# What makes a minibinder fit this archaeal nucleotidyltransferase domain?

The target is a nucleotidyltransferase domain-containing protein from Archaea, possibly one domain of a longer chain. The binder is a 76-residue minibinder. Both sequences are numbered straight along the chain.

Target sequence: MELEECGKLGRIQPEYVDLLREYCSAMERHFAGDLISICVFGSVARGESEPSSDIDVMVVAENLPQDAGERTRSTNYIHEALKKTDARARLKSLGRSTLISDIFLTPQEVQRHPPILIDMVEDAVILYDRGGFIRKVLTNLKEKLEKMGARRISTKRGYLWILKPNIKPSEVVEV

Starting design: MSYLLVLRLRRRRTPRGLREEPIFTVDSEEALERAAAILDSDDFDFDDADDVADAISRELGLEYFRAGDPRYEAPQ

Predicted complex (target, then binder):
Amino acid sequence: MELEECGKLGRIQPEYVDLLREYCSAMERHFAGDLISICVFGSVARGESEPSSDIDVMVVAENLPQDAGERTRSTNYIHEALKKTDARARLKSLGRSTLISDIFLTPQEVQRHPPILIDMVEDAVILYDRGGFIRKVLTNLKEKLEKMGARRISTKRGYLWILKPNIKPSEVVEV
Amino acid sequence: MSYLLVLRLRRRRTPRGLREEPIFTVDSEEALERAAAILDSDDFDFDDADDVADAISRELGLEYFRAGDPRYEAPQ
């Protein structure tokens, strides 16, 4: 398991690191050669977690079941095993939620740029990345969003991303 | 001019599994501003993007869709 994104790891509050290491190790054992990438996103990735905050994770892997429910059920045993770790106990003792809210996507699904990726271009912390797959995807998506003039409005409840899908290059509005 | 609005809520508790955020098409800056005001309102409860999307839909007369819909043109 590689946690070699040092600059981005500095944003993750230290109390989450051990649990995320255990999580990544378990996912490596589960997916083996099919594992492509693992990223943390959301408030934990931004270093902005509240005590009740979930830990948002995206896993990219080959050969996932087509049914989304099967993807989560097949990995439930990992979550049950994590409940027994010292890392989870330490995080819980600090009054923080230990819930990992993970999603599982194939490389092909990721390359269709589902909207959840839009939040990741600025904030994601990459924990595992075979061949730079997700780094390249996020870098390219960030460039496209900047070129189209996409912007984010922060509110008390979250974000509203404003995309301009019909913008021609000569119609870009800089704000 | 048309805008795509992708709604992303901060949640207290998020279930495992794939989530598809609501996406609106709005055709004016006024509609955009009203949608943002609804999102910032205290009238809607936590962790329910569908309730917020339904409120925006009801107040603005807009339909919303998910990323799997053909109308979604992801940045290429």
């Amino acid at each position: 398991m590689e946690l070699e994104e040092c600059g981005k790891l500095g944003r993750i509050q230290p109390e989450y690191v051990d649990l995320l290491r255990e999580y990544c190790s378990a996912m490596e054992r589960h997916f083996a050669g099919d594992l492509i990438s693992i990223c943390v996103f959301g408030s934990v990735a931004r270093g902005e977690s509240e005590p009740s905050s979930d830990i948002d994770v995206m896993v990219v892997a080959e050969n996932l079941p087509q049914d989304a429910g099967e993807r989560t059920r097949s990995t439930n045993y990992i979550h049950e095993a994590l409940k027994k770790t010292d890392a989870r106990a330490r995080l819980k003792s600090l009054g923080r939620s230990t819930l990992i809210s993970d999603i599982f996507l194939t490389p092909q699904e990721v390359q269709r740029h589902p909207p959840i990726l839009i939040d990741m271009v600025e904030d994601a912390v990459i924990l595992y990345d075979r061949g730079g797959f997700i780094r390249k995807v996020l870098t390219n998506l960030k460039e496209k969003l900047e070129k189209m003039g996409a912007r984010r409005i922060s509110t008390k409840r979250g974000y509203l991303w404003i995309l301009k899908p019909n913008i021609k290059p000569s119609e870009v509005v800089e704000v | 001019m048309s805008y795509l609005l992708v709604l992303r809520l901060r949640r207290r508790r998020t279930p495992r599994g794939l989530r598809e955020e609501p996406i609106f098409t709005v055709d004016s800056e006024e509609a955009l501003e009203r949608a943002a005001a609804i999102l910032d309102s205290d009238d809607f409860d936590f962790d329910d993007a569908d309730d917020v999307a339904d409120a925006i839909s009801r107040e603005l007369g807009l339909e919303y869709f998910r990323a799997g819909d053909p109308r979604y043109e992801a940045p290429q």

Every structure and every change in binding described here was computed, not measured at the bench.

In its modelled pose, the starting design laid its first strand alongside the target strand that runs from Tyr159 to Lys164. Binder Leu4 and Val6 made backbone hydrogen bonds with target Leu163 and Trp161, and Leu5 packed against Ile162. Just past that strand, binder Arg8 formed a salt bridge with target Asp119, and Leu9 lay on Arg157. The first helix offered charge: Arg16 paired with target Asp102 and Arg19 with Asp56. From the second helix, Leu32 reached Ile162, while Leu39 packed on Thr155 and Leu160. At the far end of the chain, Ala67 and Tyr72 rested on target Pro115.

Each variant below was built on the best design so far, which I'll call the parent sequence. A variant became the new parent only if it was predicted to bind better.

## 1. Arg11Asp and Leu18Ala

Should the binder carry Arg11Asp and Leu18Ala, its predicted affinity for the target would hold about steady, so the parent sequence stayed as it was. Arg11, in a loop, had no lasting contact with the target. Asp11 hydrogen-bonded to target Ser43 and Ser53, but also sat near Glu50, another negative charge. In the first helix, Leu18 had packed on target Leu105, whereas the smaller Ala18 only grazed Ala68 and Ile103. Perhaps the new polar contacts and the lost nonpolar bulk roughly cancelled.

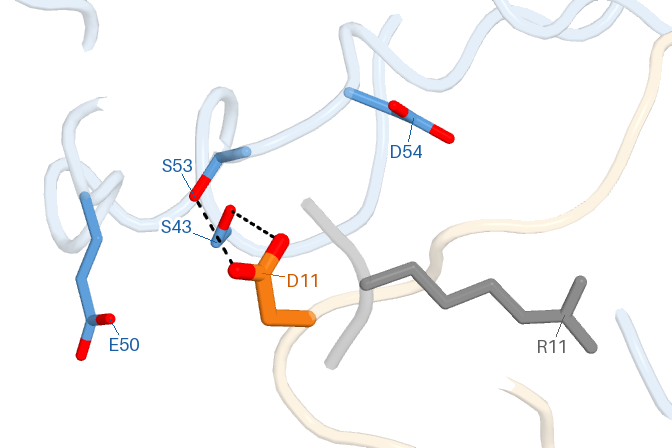
Close-up of Arg11Asp near target Ser43, Glu50, Ser53 and Asp54, with the old side chain in gray, the new one in orange and the target's residues in blue. Only one of the repeated predictions is pictured each time, with dashes for its possible hydrogen bonds; the text follows the consensus of the predictions, so the two can differ.

## 2. Leu9Trp, Phe44Tyr and Phe46Leu

Bottom line on Leu9Trp, Phe44Tyr and Phe46Leu together: poorer predicted binding, and none of the three was kept. In the parent, all three loop positions met target Arg157. Leu9 packed on it, the backbone of Phe44 hydrogen-bonded to it, and Phe46 made slight contact. The model gave no trustworthy pose for the variant, so its new contacts can't be read. Nothing here shows which substitution did the harm.

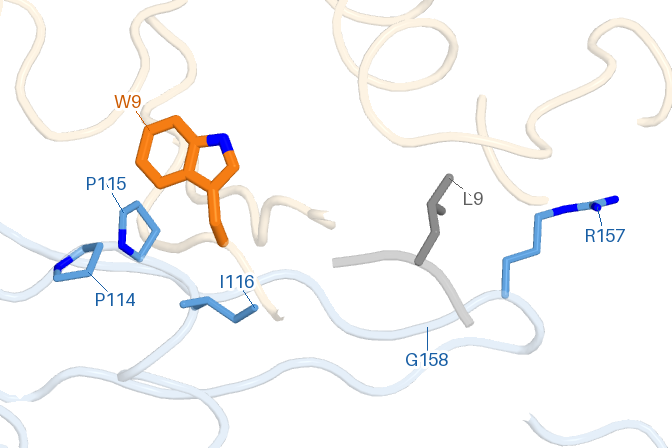
Close-up of Leu9Trp near target Pro114, Pro115, Ile116, Arg157 and Gly158.

## 3. Arg11Asp and Arg12Pro

Predicted engagement of the target by the Arg11Asp and Arg12Pro variant waned, and the parent sequence was retained. These are neighbors in the loop after the first strand. Arg11 had no steady partner on the target, and Arg12 came only marginally close to Ser52 and Asp54. Again the variant's pose was too uncertain to interpret. The contacts don't explain the result, and the two substitutions can't be separated.

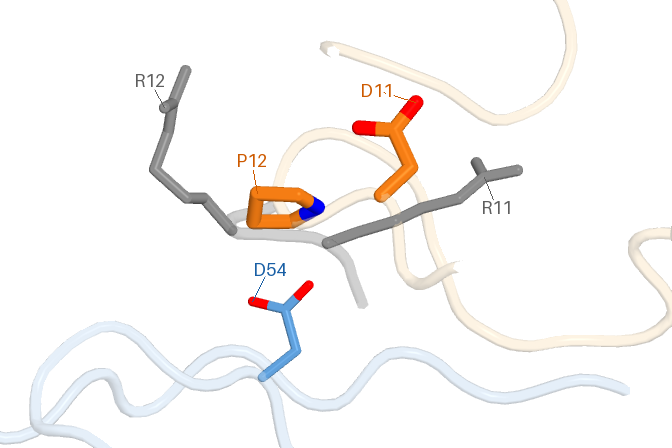
Close-up of Arg12Pro and Arg11Asp near target Asp54.

## 4. Leu9Trp and Pro70Gly

Judged against the parent sequence, Leu9Trp with Pro70Gly was predicted to confer improved binding, and both were carried forward. Trp9 still packed on target Arg157, as Leu9 had. The loop at position 70 changed more: Pro70 had no steady contact, while Gly70 made backbone hydrogen bonds with Arg112, His113 and Val175. The whole pose shifted too. Ser2 gained backbone hydrogen bonds with target Asn166 and Ile167, Met1 moved from Lys164 to Asn166, and Arg10 lost its hydrogen bond to the backbone of Lys156. Glycine's small size may have let the loop come close, though Trp9 arrived with it and could share the credit.

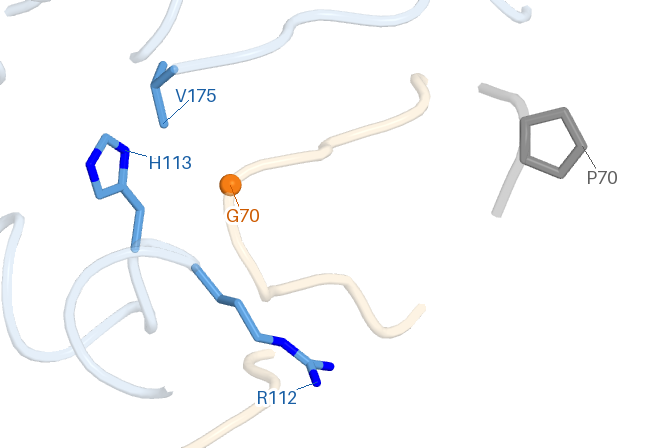
Close-up of Pro70Gly near target Arg112, His113 and Val175.

## 5. Glu21Asp and Gln76Met

Incorporating Glu21Asp and Gln76Met was predicted to reduce affinity, so neither entered the parent sequence. Glu21, in the second strand, packed on target Pro115, and the shorter Asp21 did the same. At the chain's end, Gln76 had brushed Pro169 and Ser170, and Met76 touched only Pro169, just as lightly. Elsewhere, binder Arg71 gained a salt bridge with Glu174, while Leu18 lost Ile103. These small differences don't account for the drop.

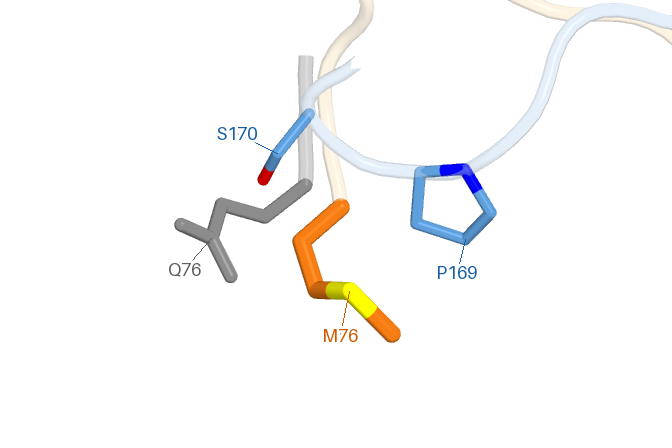
Close-up of Gln76Met near target Pro169 and Ser170.

## 6. Arg8Pro, Arg13Lys and Ala35Val

Should the binder carry Arg8Pro, Arg13Lys and Ala35Val, its affinity for the target would be expected to rise by a large margin. All three joined the parent sequence. Arg8 had held a salt bridge and packing with target Asp119, plus a backbone hydrogen bond with Tyr159. Pro8 gave those up and packed on Arg157, Gly158, Tyr159 and Leu160. Its neighbor Trp9 left Arg157 for Phe41, Pro115 and Ile116. In the second helix, Val35 packed on Leu160, which Ala35 had barely reached, while Lys13 lost Arg13's contact with Phe41. A likely reason is that an aromatic side chain suits the largely nonpolar patch Trp9 now occupied, but this variant alone can't say which substitution mattered.

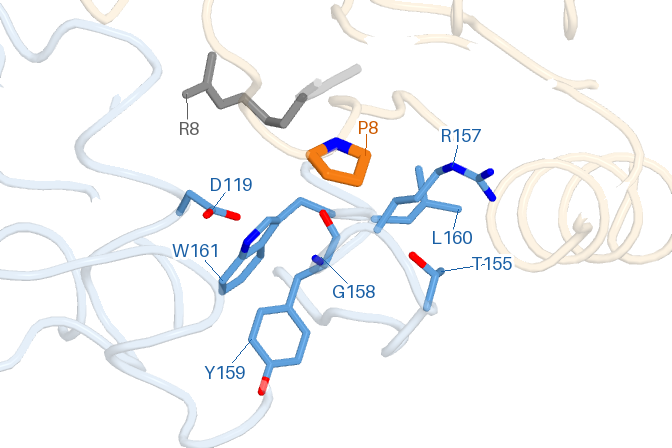
Close-up of Arg8Pro near target Asp119, Thr155, Arg157, Gly158, Tyr159, Leu160 and Trp161.

## 7. Leu5Phe and Arg19Lys

Bottom line on Leu5Phe and Arg19Lys: much poorer predicted binding, with the parent sequence unchanged. In the first strand, Phe5 packed on target Leu160 and Ile162, exactly as Leu5 had. In the first helix, Lys19 lost Arg19's faint contact with Pro115. The clearer losses were nearby: Pro8 came away from Arg157 and Gly158, and Trp9 from Pro115. Asp42 did gain a salt bridge with Arg157. The larger Phe5 ring may have pushed its neighbors out of place, but Arg19Lys can't be ruled out as a contributor.

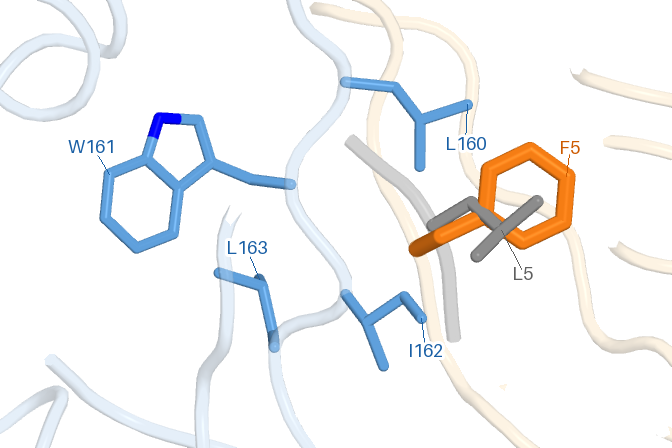
Close-up of Leu5Phe near target Leu160, Trp161, Ile162 and Leu163.

## 8. Trp9Leu, Val35Leu and Ala74Val

Predicted engagement of the target by the Trp9Leu, Val35Leu and Ala74Val variant persisted about unchanged, and the parent sequence stayed in place. Trp9 had packed on Phe41, Ile103, Pro115, Ile116 and Asp119; Leu9 had no steady contact at all. Leu35 touched Leu160 more weakly than Val35 had. In the last strand, Val74 kept Ala74's packing on Ile167 and its backbone hydrogen bonds with Ser170 and Glu171, and added packing on Glu171. New nonpolar contacts from binder Leu7 to Leu160 and Ile23 to Pro115 may have helped offset the loss of Trp9.

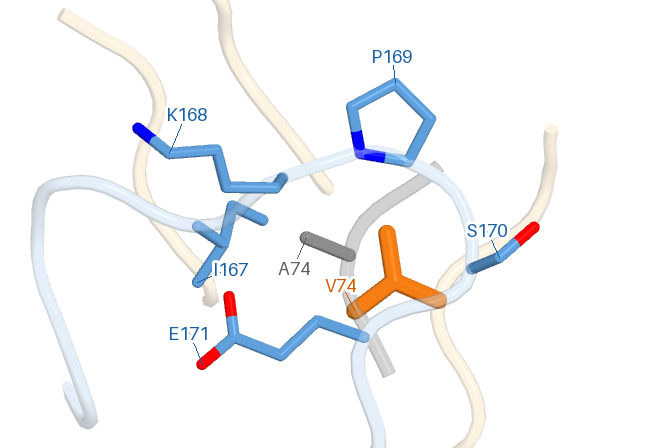
Close-up of Ala74Val near target Ile167, Lys168, Pro169, Ser170 and Glu171.

## 9. Pro8Arg

Judged against the parent sequence, Pro8Arg was predicted to confer much diminished binding, so Pro8 remained. This single substitution restored the original residue and isolated its effect. Arg8 regained the salt bridge with target Asp119 and the backbone hydrogen bond with Tyr159, but Pro8's packing on Arg157, Gly158 and Leu160 was gone. Trp9 also swung back to Arg157, leaving Phe41, Pro115 and Ile116. The inference is that one salt bridge didn't repay the loss of that nonpolar packing.

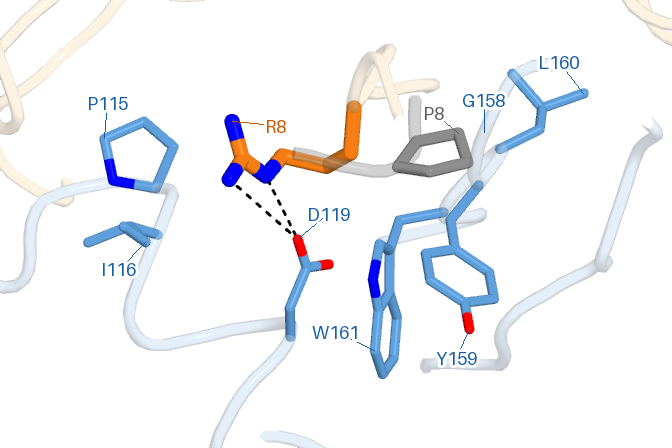
Close-up of Pro8Arg near target Pro115, Ile116, Asp119, Gly158, Tyr159, Leu160 and Trp161.

## 10. Leu4Trp and Leu5Ile

Incorporating Leu4Trp and Leu5Ile was predicted to reduce affinity sharply, and the parent sequence was kept. Both positions lie in the first strand. Trp4 packed on target Leu163, Ile167 and Val173, as Leu4 had, but kept the backbone hydrogen bond only with Leu163, not Lys164. Ile5 held on to Leu160 and lost Ile162. Farther along, Pro8 lost Arg157 and Gly158, and Trp9 lost Phe41. A bulky Trp4 may fit this strand poorly, but the two substitutions weren't tested apart.

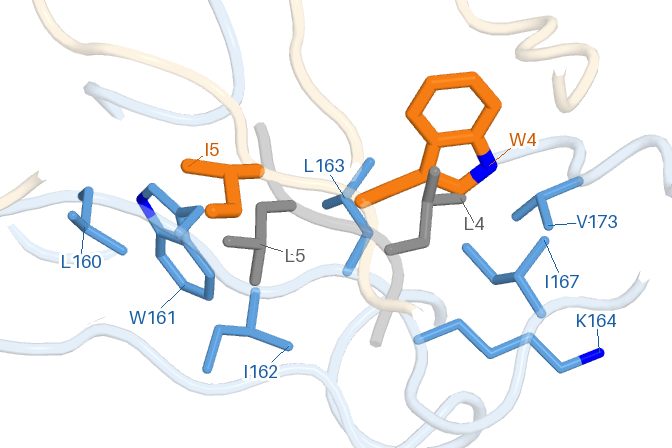
Close-up of Leu4Trp and Leu5Ile near target Leu160, Trp161, Ile162, Leu163, Lys164, Ile167 and Val173.

## 11. Leu4Arg and Asp69Glu

Should the binder carry Leu4Arg and Asp69Glu, its predicted affinity for the target would fall steeply. Neither was adopted. Leu4 packed among target Leu163, Ile167 and Val173, while Asp69 lay loosely near Arg112, His113, Pro114 and Pro115. The variant's pose was too unsure to show what replaced those contacts. Putting a positive charge against three nonpolar side chains is a plausible cause, and Asp69Glu at least kept its charge, but the pair was only tested together.

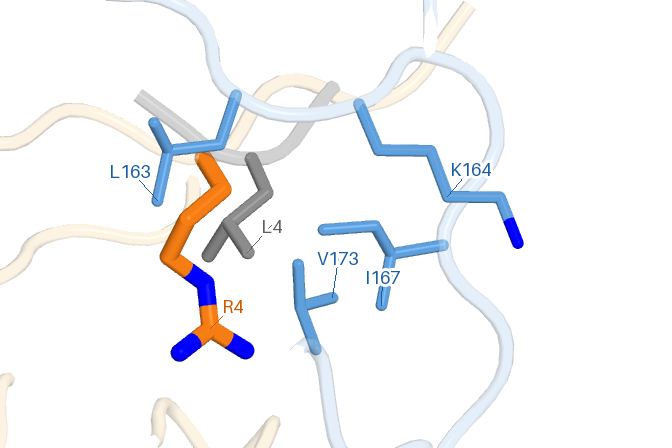
Close-up of Leu4Arg near target Leu163, Lys164, Ile167 and Val173.

## 12. Arg12Pro

Bottom line on Arg12Pro: improved predicted binding, and Pro12 joined the parent sequence. Neither Arg12 nor Pro12 had a steady contact with the target, so any benefit was indirect. Next door, Arg11 gained packing on Ser101 and a hydrogen bond to it. On the other side of the ledger, Pro8 lost Leu160, and Gly70 lost its backbone hydrogen bonds with Arg112 and His113. The contacts explain the gain only in part. The same substitution had accompanied a decline beside Asp11 in the third variant, though on an earlier parent.

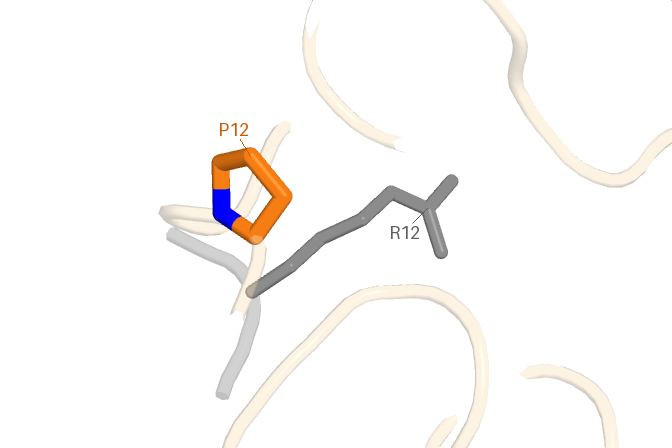
Close-up of Arg12Pro, with no target residue close enough to be drawn.

## 13. Trp9Lys

Predicted engagement of the target by the Trp9Lys variant waned severely, and Trp9 was kept. Trp9 packed on Phe41, Pro115, Ile116 and Asp119. Lys9 held the last three and added a backbone hydrogen bond to Asp119, but lost Phe41. Arg11 also lost its side-chain hydrogen bonds to the backbone of Ser101 and Asp102. Lysine's charge probably suits this mostly nonpolar patch badly, even with Asp119 close by. Uncharged Leu9 had been tolerated earlier, albeit alongside two other substitutions.

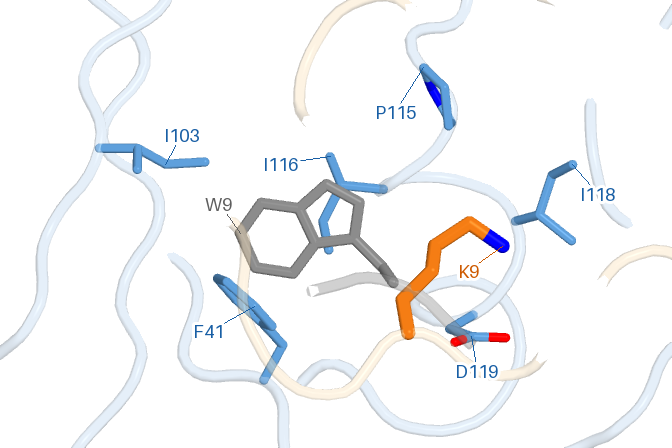
Close-up of Trp9Lys near target Phe41, Ile103, Pro115, Ile116, Ile118 and Asp119.

## 14. Asp40Asn

Judged against the parent sequence, Asp40Asn was predicted to confer essentially no change in binding, and Asp40 stayed. At this position in the second helix, both side chains packed on target Thr155 and hydrogen-bonded to the backbone of Lys156. Only the hydrogen bond from residue 40's own backbone to Lys156 disappeared. Asparagine is close to aspartate in size and still polar, which likely explains the tolerance.

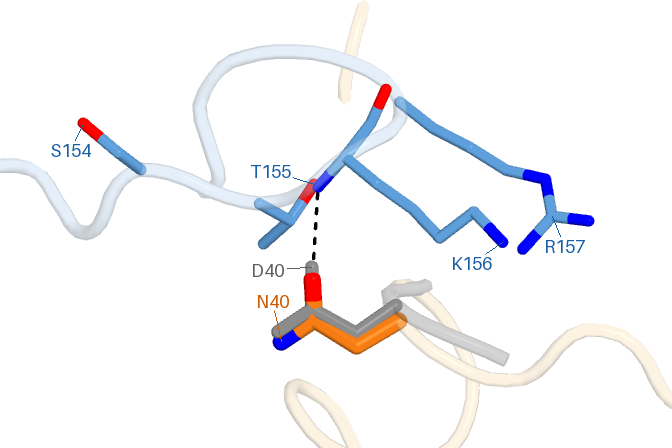
Close-up of Asp40Asn near target Ser154, Thr155, Lys156 and Arg157.

## 15. Asp40Asn, Phe46Leu and Glu73Arg

Incorporating Asp40Asn, Phe46Leu and Glu73Arg was predicted to reduce affinity, so the parent sequence stood. Asn40 behaved as it had alone, and Leu46 still packed on target Arg157, as Phe46 had. Arg73, in the last strand, kept Val172 and added packing on Ser170 and a hydrogen bond to its backbone. Meanwhile, Trp9 lost Pro115, and the backbone of Phe44 lost its hydrogen bond to Arg157. Since Asp40Asn alone was nearly neutral, suspicion falls on the other two or on the combination. The contacts don't settle it.

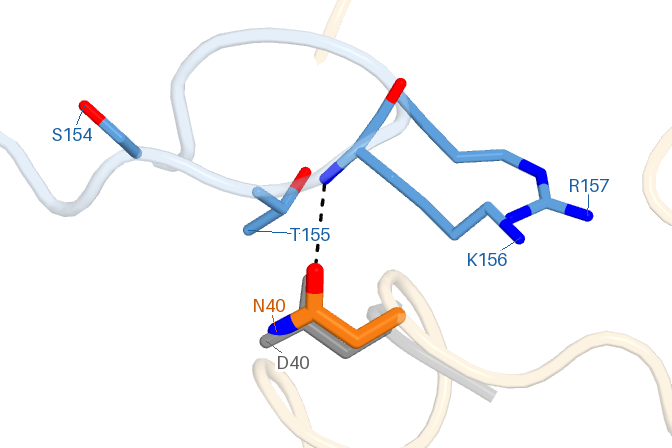
Close-up of Asp40Asn near target Ser154, Thr155, Lys156 and Arg157.

## 16. Gly70Leu and Gln76Met

Should the binder carry Gly70Leu and Gln76Met, its affinity for the target would be expected to fall a long way. Gly70 and Gln76 were retained. Leu70 kept the backbone hydrogen bond with target Val175 and packed on Val175 and Pro115. Met76 stayed as marginal as Gln76, near Pro169 and Ser170. Arg71 gained a salt bridge with Glu174, yet Trp9 lost Pro115, Tyr3 lost Ile162 and Arg11 lost its hydrogen bond to Ser101. Leu70's bulk may have crowded Trp9 off Pro115, though Met76 was present too.

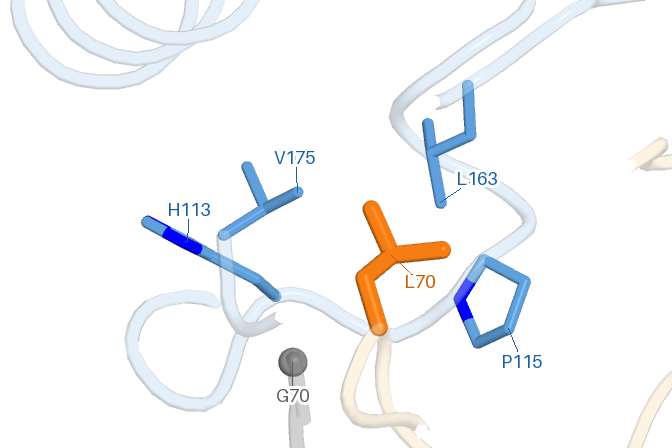
Close-up of Gly70Leu near target His113, Pro115, Leu163 and Val175.

## 17. Arg11Tyr and Leu39Gln

Bottom line on Arg11Tyr and Leu39Gln: poorer predicted binding, and neither was carried forward. Arg11 had hydrogen-bonded to Ser101 and to the backbone of Asp102, and packed on Ser101 and Ile103; Tyr11 kept only Ile103. Leu39 had packed on Thr155 and Leu160. Gln39 lost both and hydrogen-bonded to the backbone of Tyr159 instead. Asp40 picked up new hydrogen bonds to Thr155 and Arg157. A polar Gln39 is probably a weak replacement for leucine against Leu160, but Tyr11's losses may count as much.

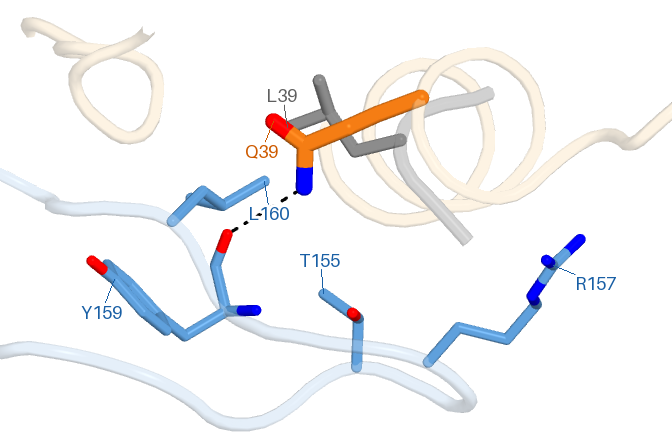
Close-up of Leu39Gln near target Thr155, Arg157, Tyr159 and Leu160.

## 18. Pro8Arg, on the newer parent

Predicted engagement of the target by the Pro8Arg variant, now tested with Pro12 in place, waned dramatically, so Pro8 stayed. Arg8 again formed the salt bridge with target Asp119 and the backbone hydrogen bond with Tyr159, and also packed on Pro115 and Trp161. Pro8's contacts with Arg157 and Gly158 vanished. Trp9 once more moved onto Arg157, away from Phe41, Pro115 and Ile116. As before, the gained charge pair seems not to have made up for the displaced tryptophan.

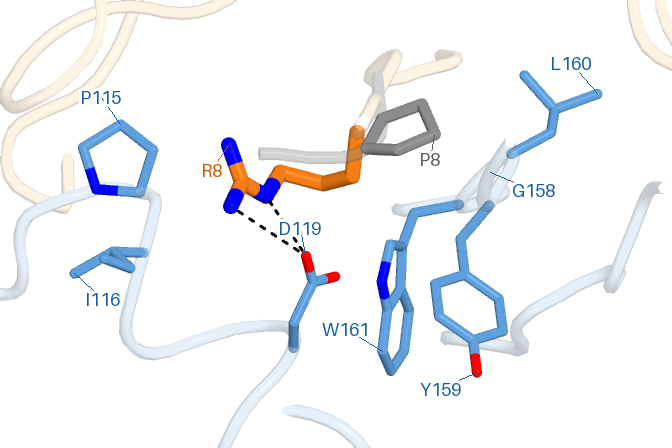
Close-up of Pro8Arg near target Pro115, Ile116, Asp119, Gly158, Tyr159, Leu160 and Trp161.

## The best design overall

The best design was the parent sequence set by the twelfth variant. It differs from the start by Arg8Pro, Leu9Trp, Arg12Pro, Arg13Lys, Ala35Val and Pro70Gly, and was predicted to bind far better, with a confident modelled interface.

Final design: MSYLLVLPWRRPKTPRGLREEPIFTVDSEEALERVAAILDSDDFDFDDADDVADAISRELGLEYFRAGDGRYEAPQ

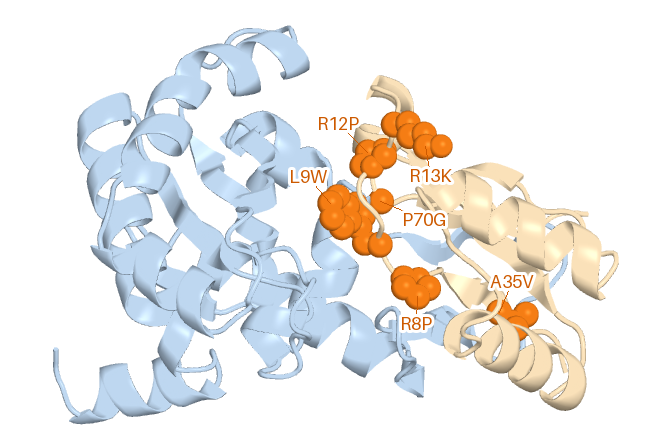
The whole final complex, with the target in pale blue, the binder in pale orange and the side chains that differ from the start as orange spheres.

## What this target wants from a binder

The predictions favor a nonpolar first strand paired with target residues Trp161 to Lys164. Leucine at 4 and 5 served best there; every variant that changed either was much worse, though always with a second substitution present.

The clearest lesson is at position 8. Proline beat arginine in two single-substitution tests, and each time arginine formed its salt bridge with Asp119 while Trp9 left Phe41, Pro115 and Ile116. At position 9, the predictions favor tryptophan on that patch and disfavor lysine. Leucine may be tolerated, judging from one combined variant.

Proline at 12 helped when tested alone, for reasons the contacts only partly show. Arginine at 11 had useful hydrogen bonds to Ser101 and Asp102 in the final design, but its own value was never isolated. Glycine at 70 looks preferable to proline or leucine, with the caveat that each comparison included another change.

On the second helix, position 39 appears to want a nonpolar side chain against Leu160, again from a combined test. Position 40 wants a small polar one near Thr155 and Lys156, and aspartate or asparagine will do.

What to avoid, on these predictions, is charge placed against the nonpolar patches, bulk in the first strand or at position 70, and any new salt bridge that costs Trp9 its place.